# Reshaping a minibinder's interface with a bacterial toxin-antitoxin repressor

The target is a bacterial cytotoxic translational repressor from a toxin-antitoxin stability system, or possibly one domain of it: MFQVNFSEQAMQELNKLDTRSQMLLVEVVSSLTQEQLDNPNEELGRFNRSGKTYYRVRAGEFRIYFEPQGEALYAHYILHRNTFTDFIFRTKLPATEDFLVEQHDSFWKYLDSLRAKEDQAE

The starting minibinder has 93 residues: SNYSKFLNKEERFREAAALFHILITAAKFGKRAGYKDPETRREYISVLKEVLEDLKPYLSEDQVRRLSEAISASPEELIKVAYEVLREVVREQ

Backbone model:
């Protein structure tokens, strides 16, 4: 079991969650073993960004991006899969914020309209 | 354990929808930006494949195949196919 330190961003995300969700996220990261870190899979990925090695672990709707730091883990980000922050980090696209906001609004409006049509057809 | 087995129908749909949002937005950006730098294009394709891997638990084998082929084809084809598959997923609700 690792000691886990959280960045300011990660702490802010944790503070938004109910106690049960907070405990789940902390447990997922802190319960990782060195053997798991050495053997990446679908639930625990390893990748490089800008010359640094990061790990990503899935915890329900969230992903926790972290790195080993001595004998502890340092959680850089806790990202919900449907937020602009998660999208920007995952894609690394050099897109402007205005473009991303426009696409976000366009997509969710379209989806709401599509679901409304299916409900009315019944 | 199979975490996805414990998601209710609406939770599964919302996870899929969020991933479609990311996939479509990345495809639209790719269409607009072009892929002049091979290293940037390679990183972009890698991101698309990661999103598809996350989508797989919510899709049929045929839907996955169509999206995989579209990722390899072009941003324009990916936009088209992603909306097609999204509409199918909504109808299957």
């Amino acid at each position: 079991m690792f000691q886990v330190n959280f960045s300011e961003q990660a702490m802010q995300e944790l503070n938004k969650l109910d106690t049960r969700s907070q405990m789940l996220l902390v447990e997922v990261v802190s319960s990782l073993t060195q053997e798991q870190l050495d053997n990446p899979n679908e639930e625990l990925g390893r990748f490089n960004r800008s010359g640094k090695t990061y790990y990503r672990v899935r915890a329900g709707e969230f992903r926790i991006y972290f790195e080993p730091q001595g004998e502890a883990l340092y959680a850089h980000y806790i990202l919900h899969r449907n937020t602009f922050t998660d999208f920007i980090f995952r894609t690394k696209l050099p897109a402007t914020e205005d473009f991303l906001v426009e696409q976000h609004d366009s997509f969710w409006k379209y989806l709401d309209s599509l679901r409304a049509k299916e409900d009315q057809a019944e | 354990s199979n975490y996805s087995k414990f998601l209710n129908k609406e939770e599964r749909f919302r996870e899929a929808a969020a991933l479609f949002h990311i996939l479509i937005t990345a495809a639209k950006f790719g269409k607009r930006a072009g892929y002049k730098d091979p290293e940037t294009r390679r990183e972009y394709i890698s991101v698309l494949k990661e999103v598809l891997e996350d989508l797989k638990p919510y899709l049929s084998e045929d839907q996955v195949r169509r999206l995989s082929e579209a990722i390899s084809a072009s941003p324009e084809e990916l936009i088209k196919v992603a909306y097609e598959v999204l509409r199918e997923v909504v109808r299957e609700q």

The site is largely helical. Binder helix 1 lies across a hydrophobic stretch of the target that includes Phe87, Leu93, Phe99, Phe107, Trp108 and Leu111. Binder helix 2 sits by target Arg90 and Thr91, and helix 4 meets the target around Tyr110 and Leu114.

All structures and binding outcomes here are computed, and none comes from an assay. Each variant is built from and compared with the template, meaning the best design so far.

## Around the target's Leu111, Arg115 and Gln103

The first variant changes isoleucine 22 to valine, phenylalanine 13 to aspartate and arginine 91 to asparagine. In binder helix 1, Ile22 rests on target Phe87 and Phe13 on target Leu111 and Arg115, while Arg91 in helix 4 grazes target Glu118. This variant is predicted to bind less strongly. It cannot be placed reliably on the target. A charge in place of the Phe13 ring is a plausible cause, but the replacements are not separated.

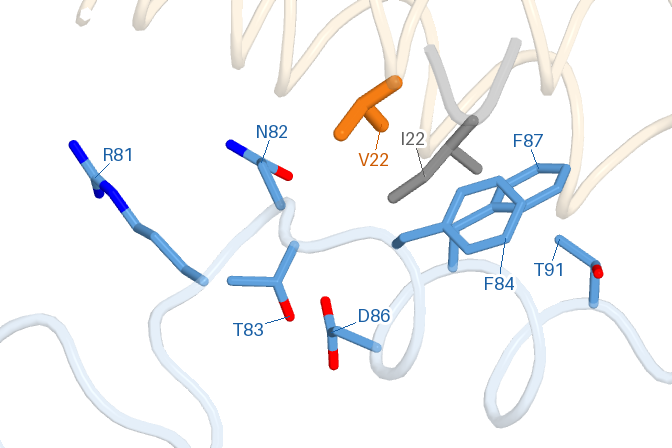
Isoleucine 22 to valine, with the old side chain gray, the new one orange and target residues, including Asn82, Phe84 and Phe87, blue. Only one of the repeated predictions is pictured each time, with dashes for its possible hydrogen bonds; the text goes by what most predictions agree on, which may be fewer bonds.

Next come glutamate 10 to phenylalanine in helix 1 and aspartate 54 to alanine in helix 2. Glu10 forms a salt bridge with target Arg115, and Asp54 lies at the fringe of target Arg63, Arg81 and Arg90. The sequence containing both is predicted to bind more loosely. Its position is uncertain, though removing acids beside so many arginines plausibly costs electrostatic attraction.

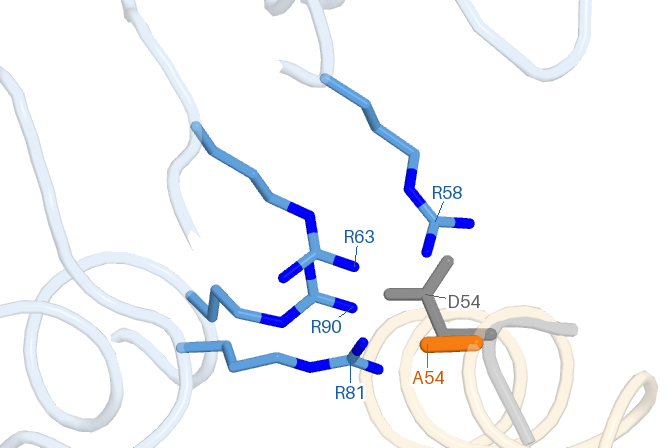
Aspartate 54 to alanine, overlaid on the template's pose, with target Arg58, Arg63, Arg81 and Arg90.

Leucine 86 to tyrosine alters a helix 4 residue nestled against target Phe107, Tyr110 and Leu111. The predicted effect on the binder's hold: looser. No dependable complex emerges, so it is only an inference that tyrosine is too bulky or polar for this spot.

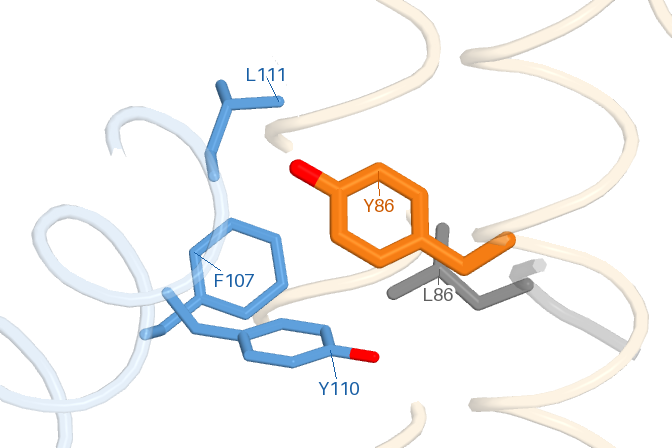
Leucine 86 to tyrosine beside target Phe107, Tyr110 and Leu111.

Phenylalanine 13 to leucine replaces just the ring that covers target Leu111 and Arg115. The leucine variant is expected to bind less strongly. Its contacts cannot be assigned with confidence, but hydrophobicity alone seems insufficient here. A flat ring may cover the target's leucine and the arginine's long side chain better.

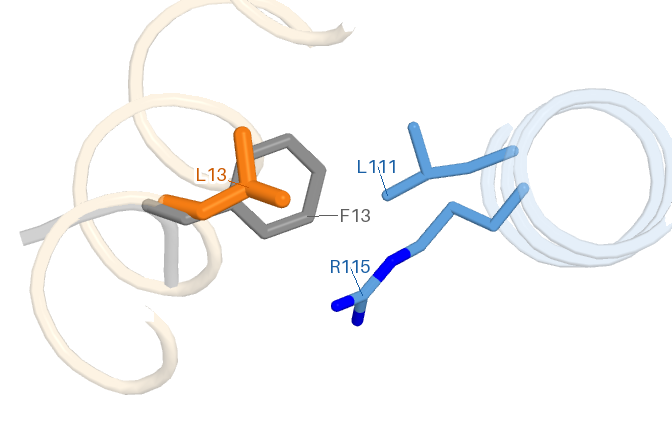
Phenylalanine 13 to leucine, overlaid on the template's pose, with target Leu111 and Arg115.

Another variant combines threonine 25 to valine, lysine 28 to leucine and arginine 87 to tryptophan. From helix 1, Thr25 touches target Gln103 and Lys28 hydrogen-bonds to it. From helix 4, Arg87 hydrogen-bonds to target Tyr110 and leans on Leu114. This sequence is expected to bind more loosely. The binding geometry is unresolved, and the loss of polar partners for the target's glutamine and tyrosine is one possible reason.

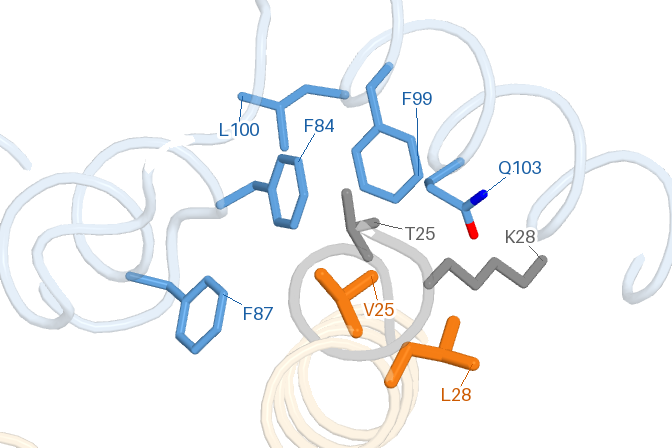
Threonine 25 to valine and lysine 28 to leucine, near target Phe84, Phe99 and Gln103.

Alanine 18 to glycine comes paired with serine 46 to glutamate. Ala18 in helix 1 touches target Asn82, while Ser46 in helix 2 has no lasting partner. The modelled effect on the hold: tighter, so this becomes the template. Gly18 only brushes target Trp108, and Glu46 target Arg90, while binder Ile22 and Tyr44 lose their respective contacts with target Phe87 and Leu93. An acid near the arginine may help, but the contacts do not really explain the gain.

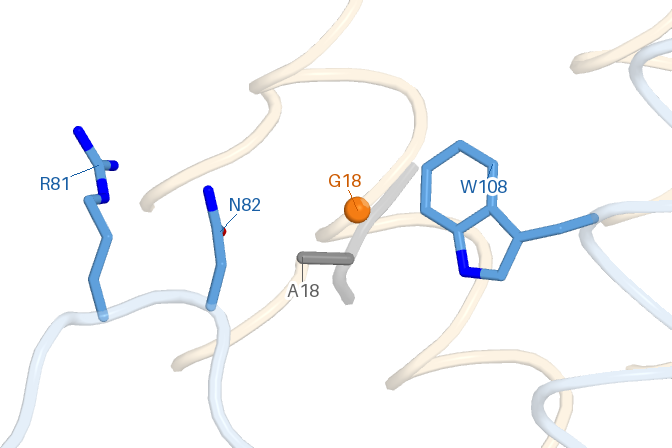
Alanine 18 to glycine, with target Arg81, Asn82 and Trp108.

Phenylalanine 13 to tyrosine adds a hydroxyl to the ring lying on target Leu111 and Arg115. The tyrosine variant is predicted to bind less strongly. It yields no trustworthy arrangement with the target. Taken with the leucine result, this suggests a preference for a ring without a polar tip.

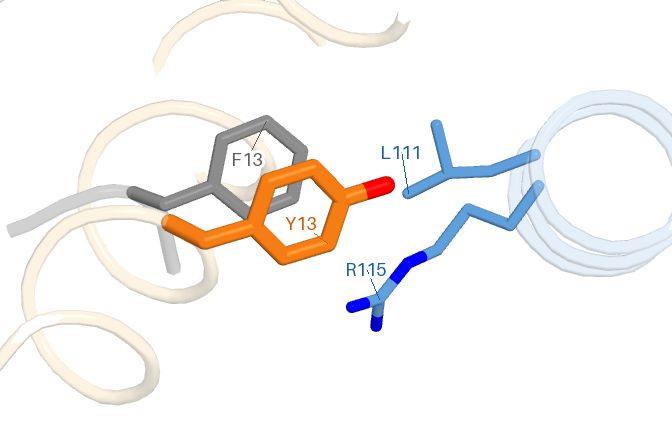
Phenylalanine 13 to tyrosine beside target Leu111 and Arg115.

## Helix 1 along the hydrophobic stretch

Isoleucine 22 to leucine and phenylalanine 29 to isoleucine are made together. In the current template, Ile22 touches target Asn82, and Phe29 spreads over target Phe87, Leu93, Pro94, Ala95 and Phe99. The sequence containing this pair is predicted to bind far more tightly, and both replacements are kept.

Leu22 reaches target Phe84 as well as Asn82, and Ile29 retains the ring's partners except Pro94. Binder Glu43 gains a salt bridge to target Arg90 and contact with Thr91, while binder Arg91 loses a salt bridge to target Glu118. The new shapes may let helices 1 and 2 seat better, though neither replacement can be credited alone.

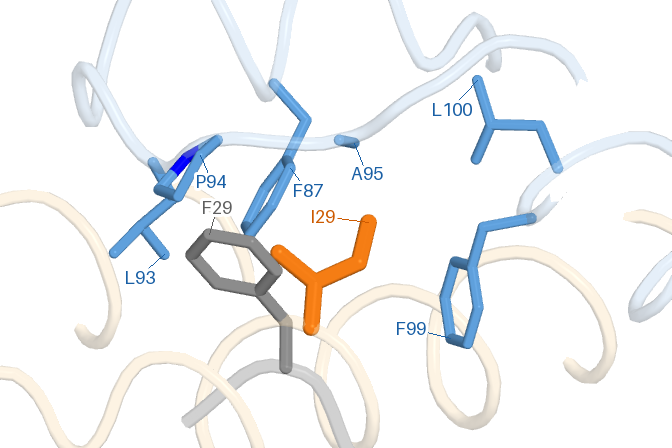
Phenylalanine 29 to isoleucine among target Phe87, Leu93, Pro94, Ala95 and Phe99.

Histidine 21 to phenylalanine swaps the ring set against target Phe84, His104 and Phe107. The computed effect on the hold: neither tighter nor looser, and histidine stays. Phe21 keeps those neighbors and adds target Gln103, while binder Arg14 leaves target Trp108. Either ring appears to fill the space in this template.

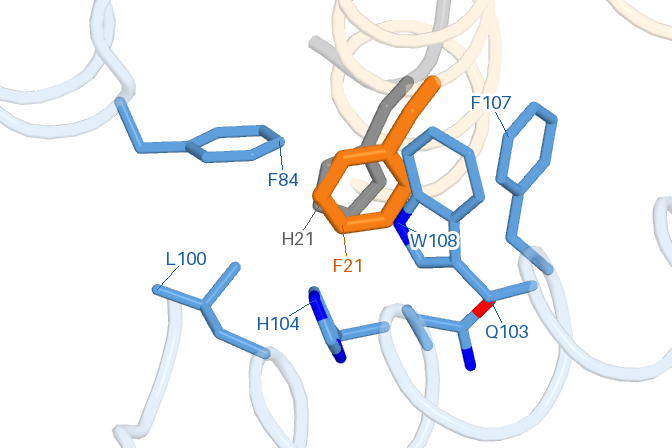
Histidine 21 to phenylalanine, with target Phe84, Gln103, His104 and Phe107.

Lysine 28 to leucine, now alone, replaces a hydrogen-bond donor to target Gln103. This variant is expected to bind about as strongly, leaving the template unchanged. Leucine lies against the same glutamine, so the hydrogen bond looks dispensable. That points toward position 25 or 87 for the earlier loss involving Leu28, although the template has changed since.

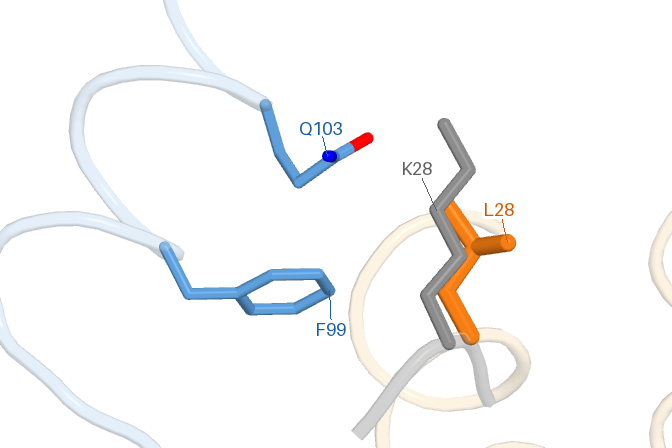
Lysine 28 to leucine beside target Phe99 and Gln103.

Glycine 18 to alanine restores the starting residue where glycine skims target Trp108. The sequence containing alanine is modelled to bind with much the same tightness, and glycine is retained. Alanine makes the same marginal contact, so the methyl group seems to matter little here.

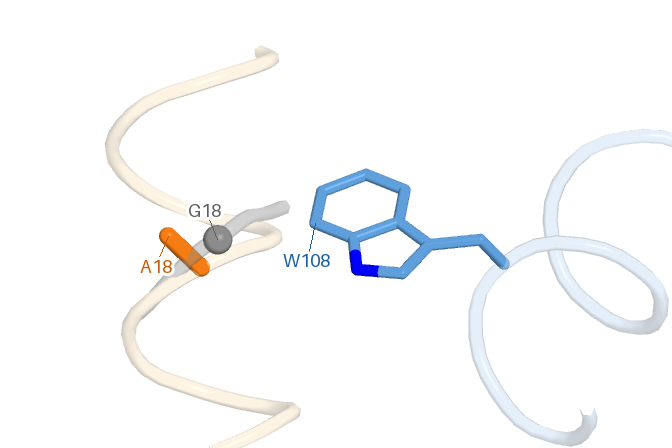
Glycine 18 to alanine beside target Trp108.

## Helix 2 and the surface around the target's Phe87 and Arg90

Glutamate 46 to tyrosine replaces an acid only just within reach of target Arg90. The predicted effect on the hold: essentially none, so the template stands. Tyr46 lies against that arginine and hydrogen-bonds to target Arg58. These contacts may simply make up for the lost negative charge.

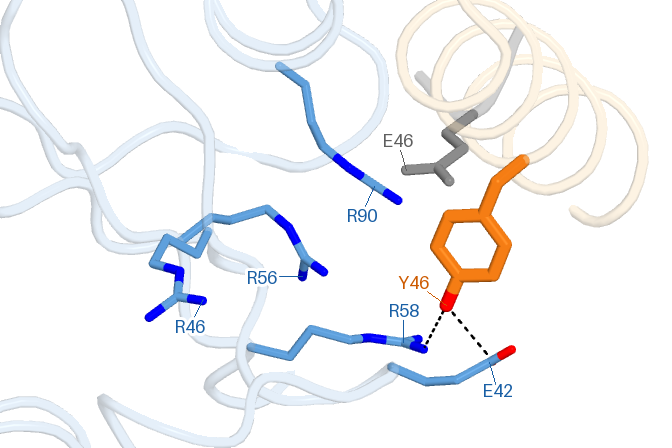
Glutamate 46 to tyrosine, with target Glu42, Arg46, Arg56, Arg58 and Arg90.

Valine 47 to phenylalanine enlarges a helix 2 side chain that meets target Phe87 and Arg90. The phenylalanine variant is predicted to bind more strongly, and it becomes the template. The ring keeps both partners and extends to target Asn82, likely filling space that valine leaves open. Binder Thr40 now touches target Thr91 and hydrogen-bonds to its backbone, and binder Glu43 pairs with target Arg56. Meanwhile binder Arg14 moves away from target Trp108 and Arg115, and binder Leu48 from target Phe87.

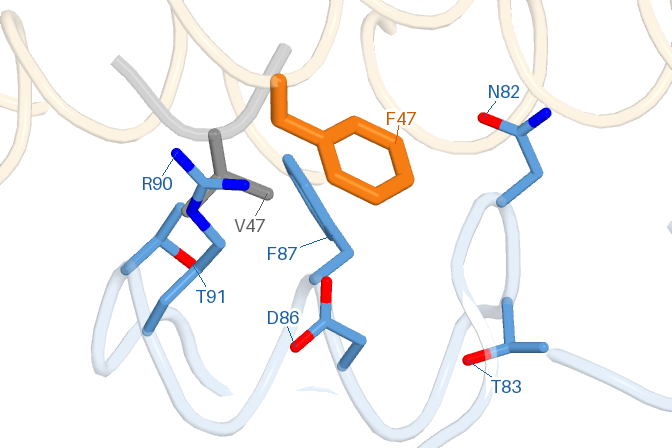
Valine 47 to phenylalanine among target Asn82, Thr83, Phe87 and Arg90.

In helix 1, leucine 19 to proline accompanies isoleucine 29 to arginine. Leu19 rests on target Asn82, and Ile29 sits among target Phe87, Leu93, Ala95 and Phe99. The sequence containing both is expected to bind more loosely. Pro19 has no stable contact, while Arg29 gives up target Ala95 and hydrogen-bonds to the backbone of Pro94. Proline may distort the helix, and a charge may be costly among hydrophobic neighbors. Either could account for the result.

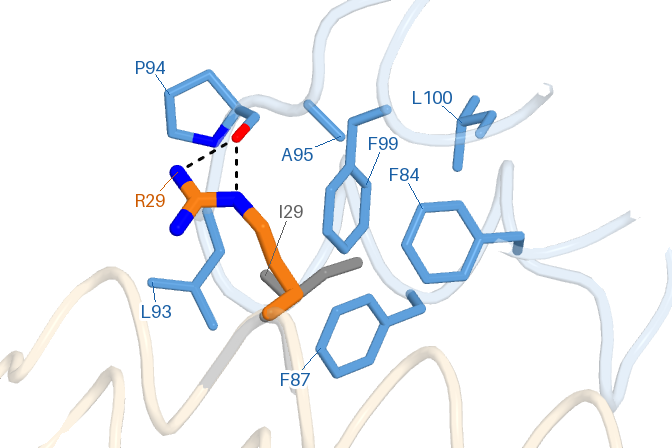
Isoleucine 29 to arginine, with target Phe87, Leu93, Pro94 and Phe99.

The next variant carries leucine 22 to valine, arginine 42 to tyrosine and glutamate 46 to leucine. Leu22 contacts target Asn82 and Phe84. In helix 2, Arg42 grazes target Arg46, and Glu46 by now forms a salt bridge with target Arg90. The computed effect on the hold: tighter, and all three carry forward.

Val22 keeps only target Phe84, Tyr42 skirts target Asn41, Glu42 and Arg56, and Leu46 leans on target Glu42. Binder Glu50 loses a salt bridge to target Arg58. These contacts offer no clear explanation, though removing a positive charge near the target's arginines may help.

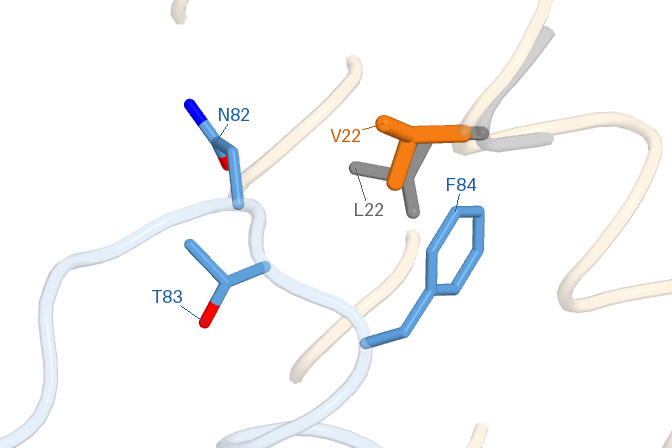
Leucine 22 to valine beside target Asn82, Thr83 and Phe84.

## The aromatic center and its charged edges

Histidine 21 to phenylalanine returns, together with tyrosine 42 to arginine. His21 contacts target Phe84, His104 and Phe107, while Tyr42 has only glancing contact around target Glu42. This variant is modelled to bind less strongly. Phe21 again adds target Gln103, and Arg42 is back near target Arg46. Since Phe21 alone is neutral in an earlier template, the arginine is the likelier cause, perhaps through charge repulsion.

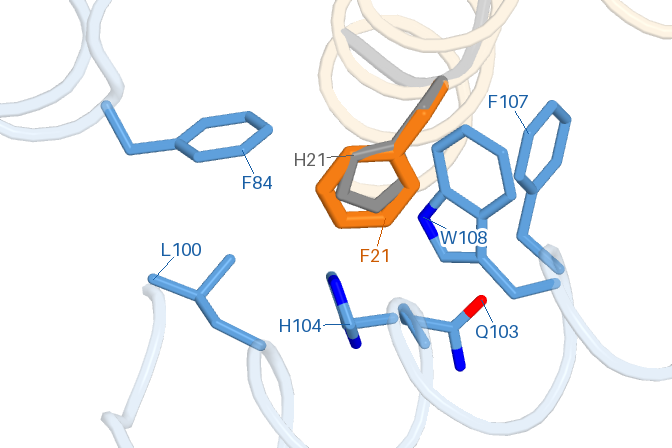
Histidine 21 to phenylalanine among target Phe84, His104, Phe107 and Trp108.

Arginine 14 to serine is combined with phenylalanine 47 to aspartate. In this template, Arg14 of helix 1 lies on target Trp108, close to the like charge of Arg115. Binder Phe47 covers target Asn82, Thr83, Phe87 and Arg90. The sequence containing these replacements is predicted to bind far more loosely. Ser14 has no consistent partner, Asp47 hardly reaches target Arg90, and binder Ile29 comes off target Phe87. Losing the ring is probably much of the cost, given its earlier advantage over valine, but the serine may contribute.

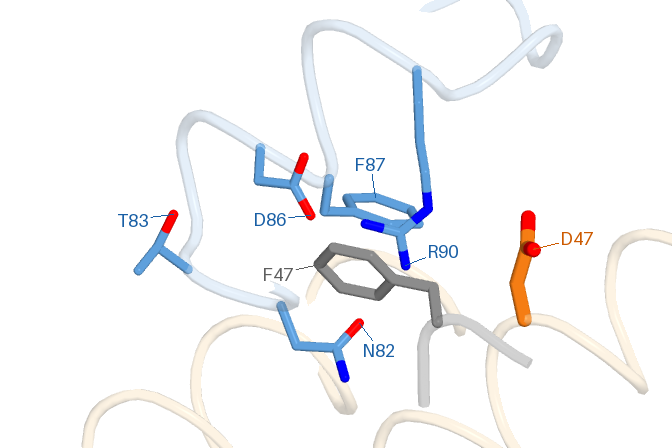
Phenylalanine 47 to aspartate, with target Asn82, Thr83, Asp86, Phe87 and Arg90.

Another combination is phenylalanine 13 to aspartate, arginine 32 to leucine and leucine 46 to lysine. Phe13 covers target Leu111 and Arg115, Arg32 in helix 1 meets target Phe99, and Leu46 touches target Glu42. The modelled effect on the hold: much looser. Leu32 keeps its partner, and Lys46 forms a salt bridge with target Glu42 but approaches the positive Arg58. Asp13 loses steady contact, binder Leu86 leaves target Leu111, and binder Val90 leaves target Arg115 and Glu118. Position 13 is the main suspect, in line with its single replacements, although it is not isolated here.

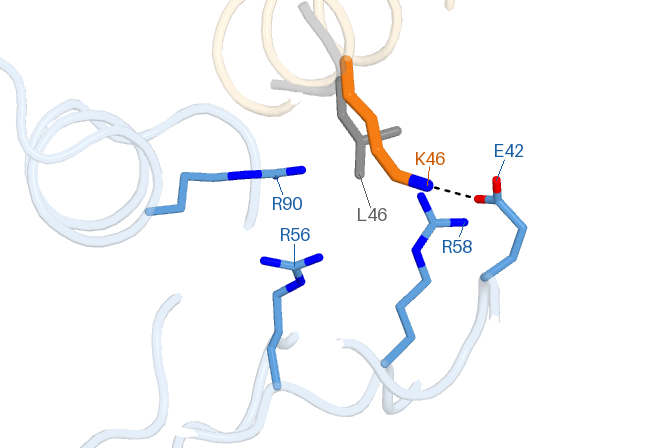
Leucine 46 to lysine near target Glu42, Arg56, Arg58 and Arg90.

Alanine 26 to isoleucine enlarges a helix 1 residue that faces target Phe87. The isoleucine variant is predicted to bind much less strongly. Ile26 touches target Phe84 as well, but binder Glu39 loses target Phe47, and binder Glu43 loses target Thr91. The branched side chain may act as a wedge, disturbing helix 2 even as it adds contact locally.

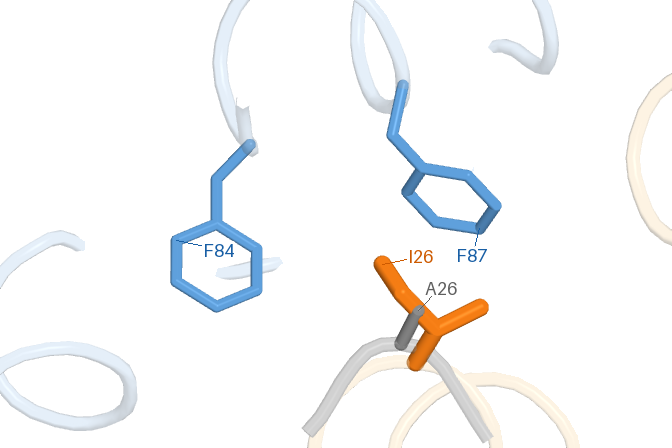
Alanine 26 to isoleucine beside target Phe84 and Phe87.

## The interface as a whole

The best design overall differs from the start by Gly18, Val22, Ile29, Tyr42, Leu46 and Phe47. It is predicted to bind far more strongly than the start, and its interface is modelled with confidence.

Its sequence is: SNYSKFLNKEERFREAAGLFHVLITAAKIGKRAGYKDPETRYEYILFLKEVLEDLKPYLSEDQVRRLSEAISASPEELIKVAYEVLREVVREQ

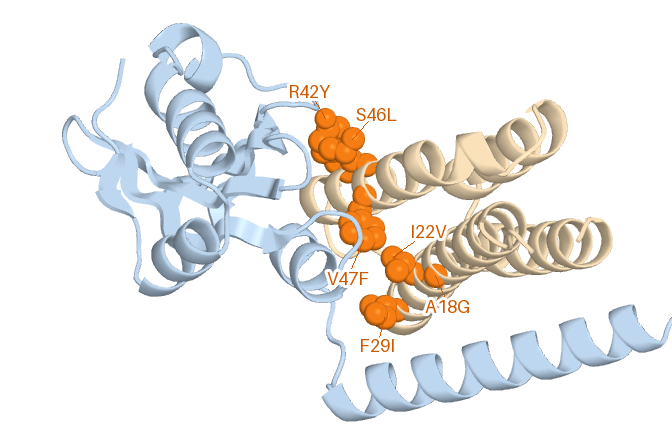
The final complex, with the target pale blue, the binder pale orange and the side chains that differ from the start as orange spheres.

Around the target's Leu111, the predictions favor phenylalanine at binder position 13, over leucine or tyrosine, and leucine over tyrosine at 86. Around the target's Phe84 and Phe87, they favor a small alanine at binder position 26 and a large aromatic ring at 47. Aliphatic side chains at 22 and 29 also suit this surface, though that evidence comes from combined replacements.

Along helix 2, the favored design answers the target's arginines with acids: binder Glu43, Glu50, Glu53 and Asp54 all form modelled salt bridges. Tyrosine appears preferable to arginine at binder position 42. Positions 18, 21, 28 and 46 allow some freedom, since each accepts a single replacement with little predicted change.

The predictions argue against charges at binder positions 13, 29 and 47, against extra bulk at 26 and, less certainly, against proline within helix 1. They favor hydrophobic side chains sized to the available space, with acidic residues facing the target's basic edge.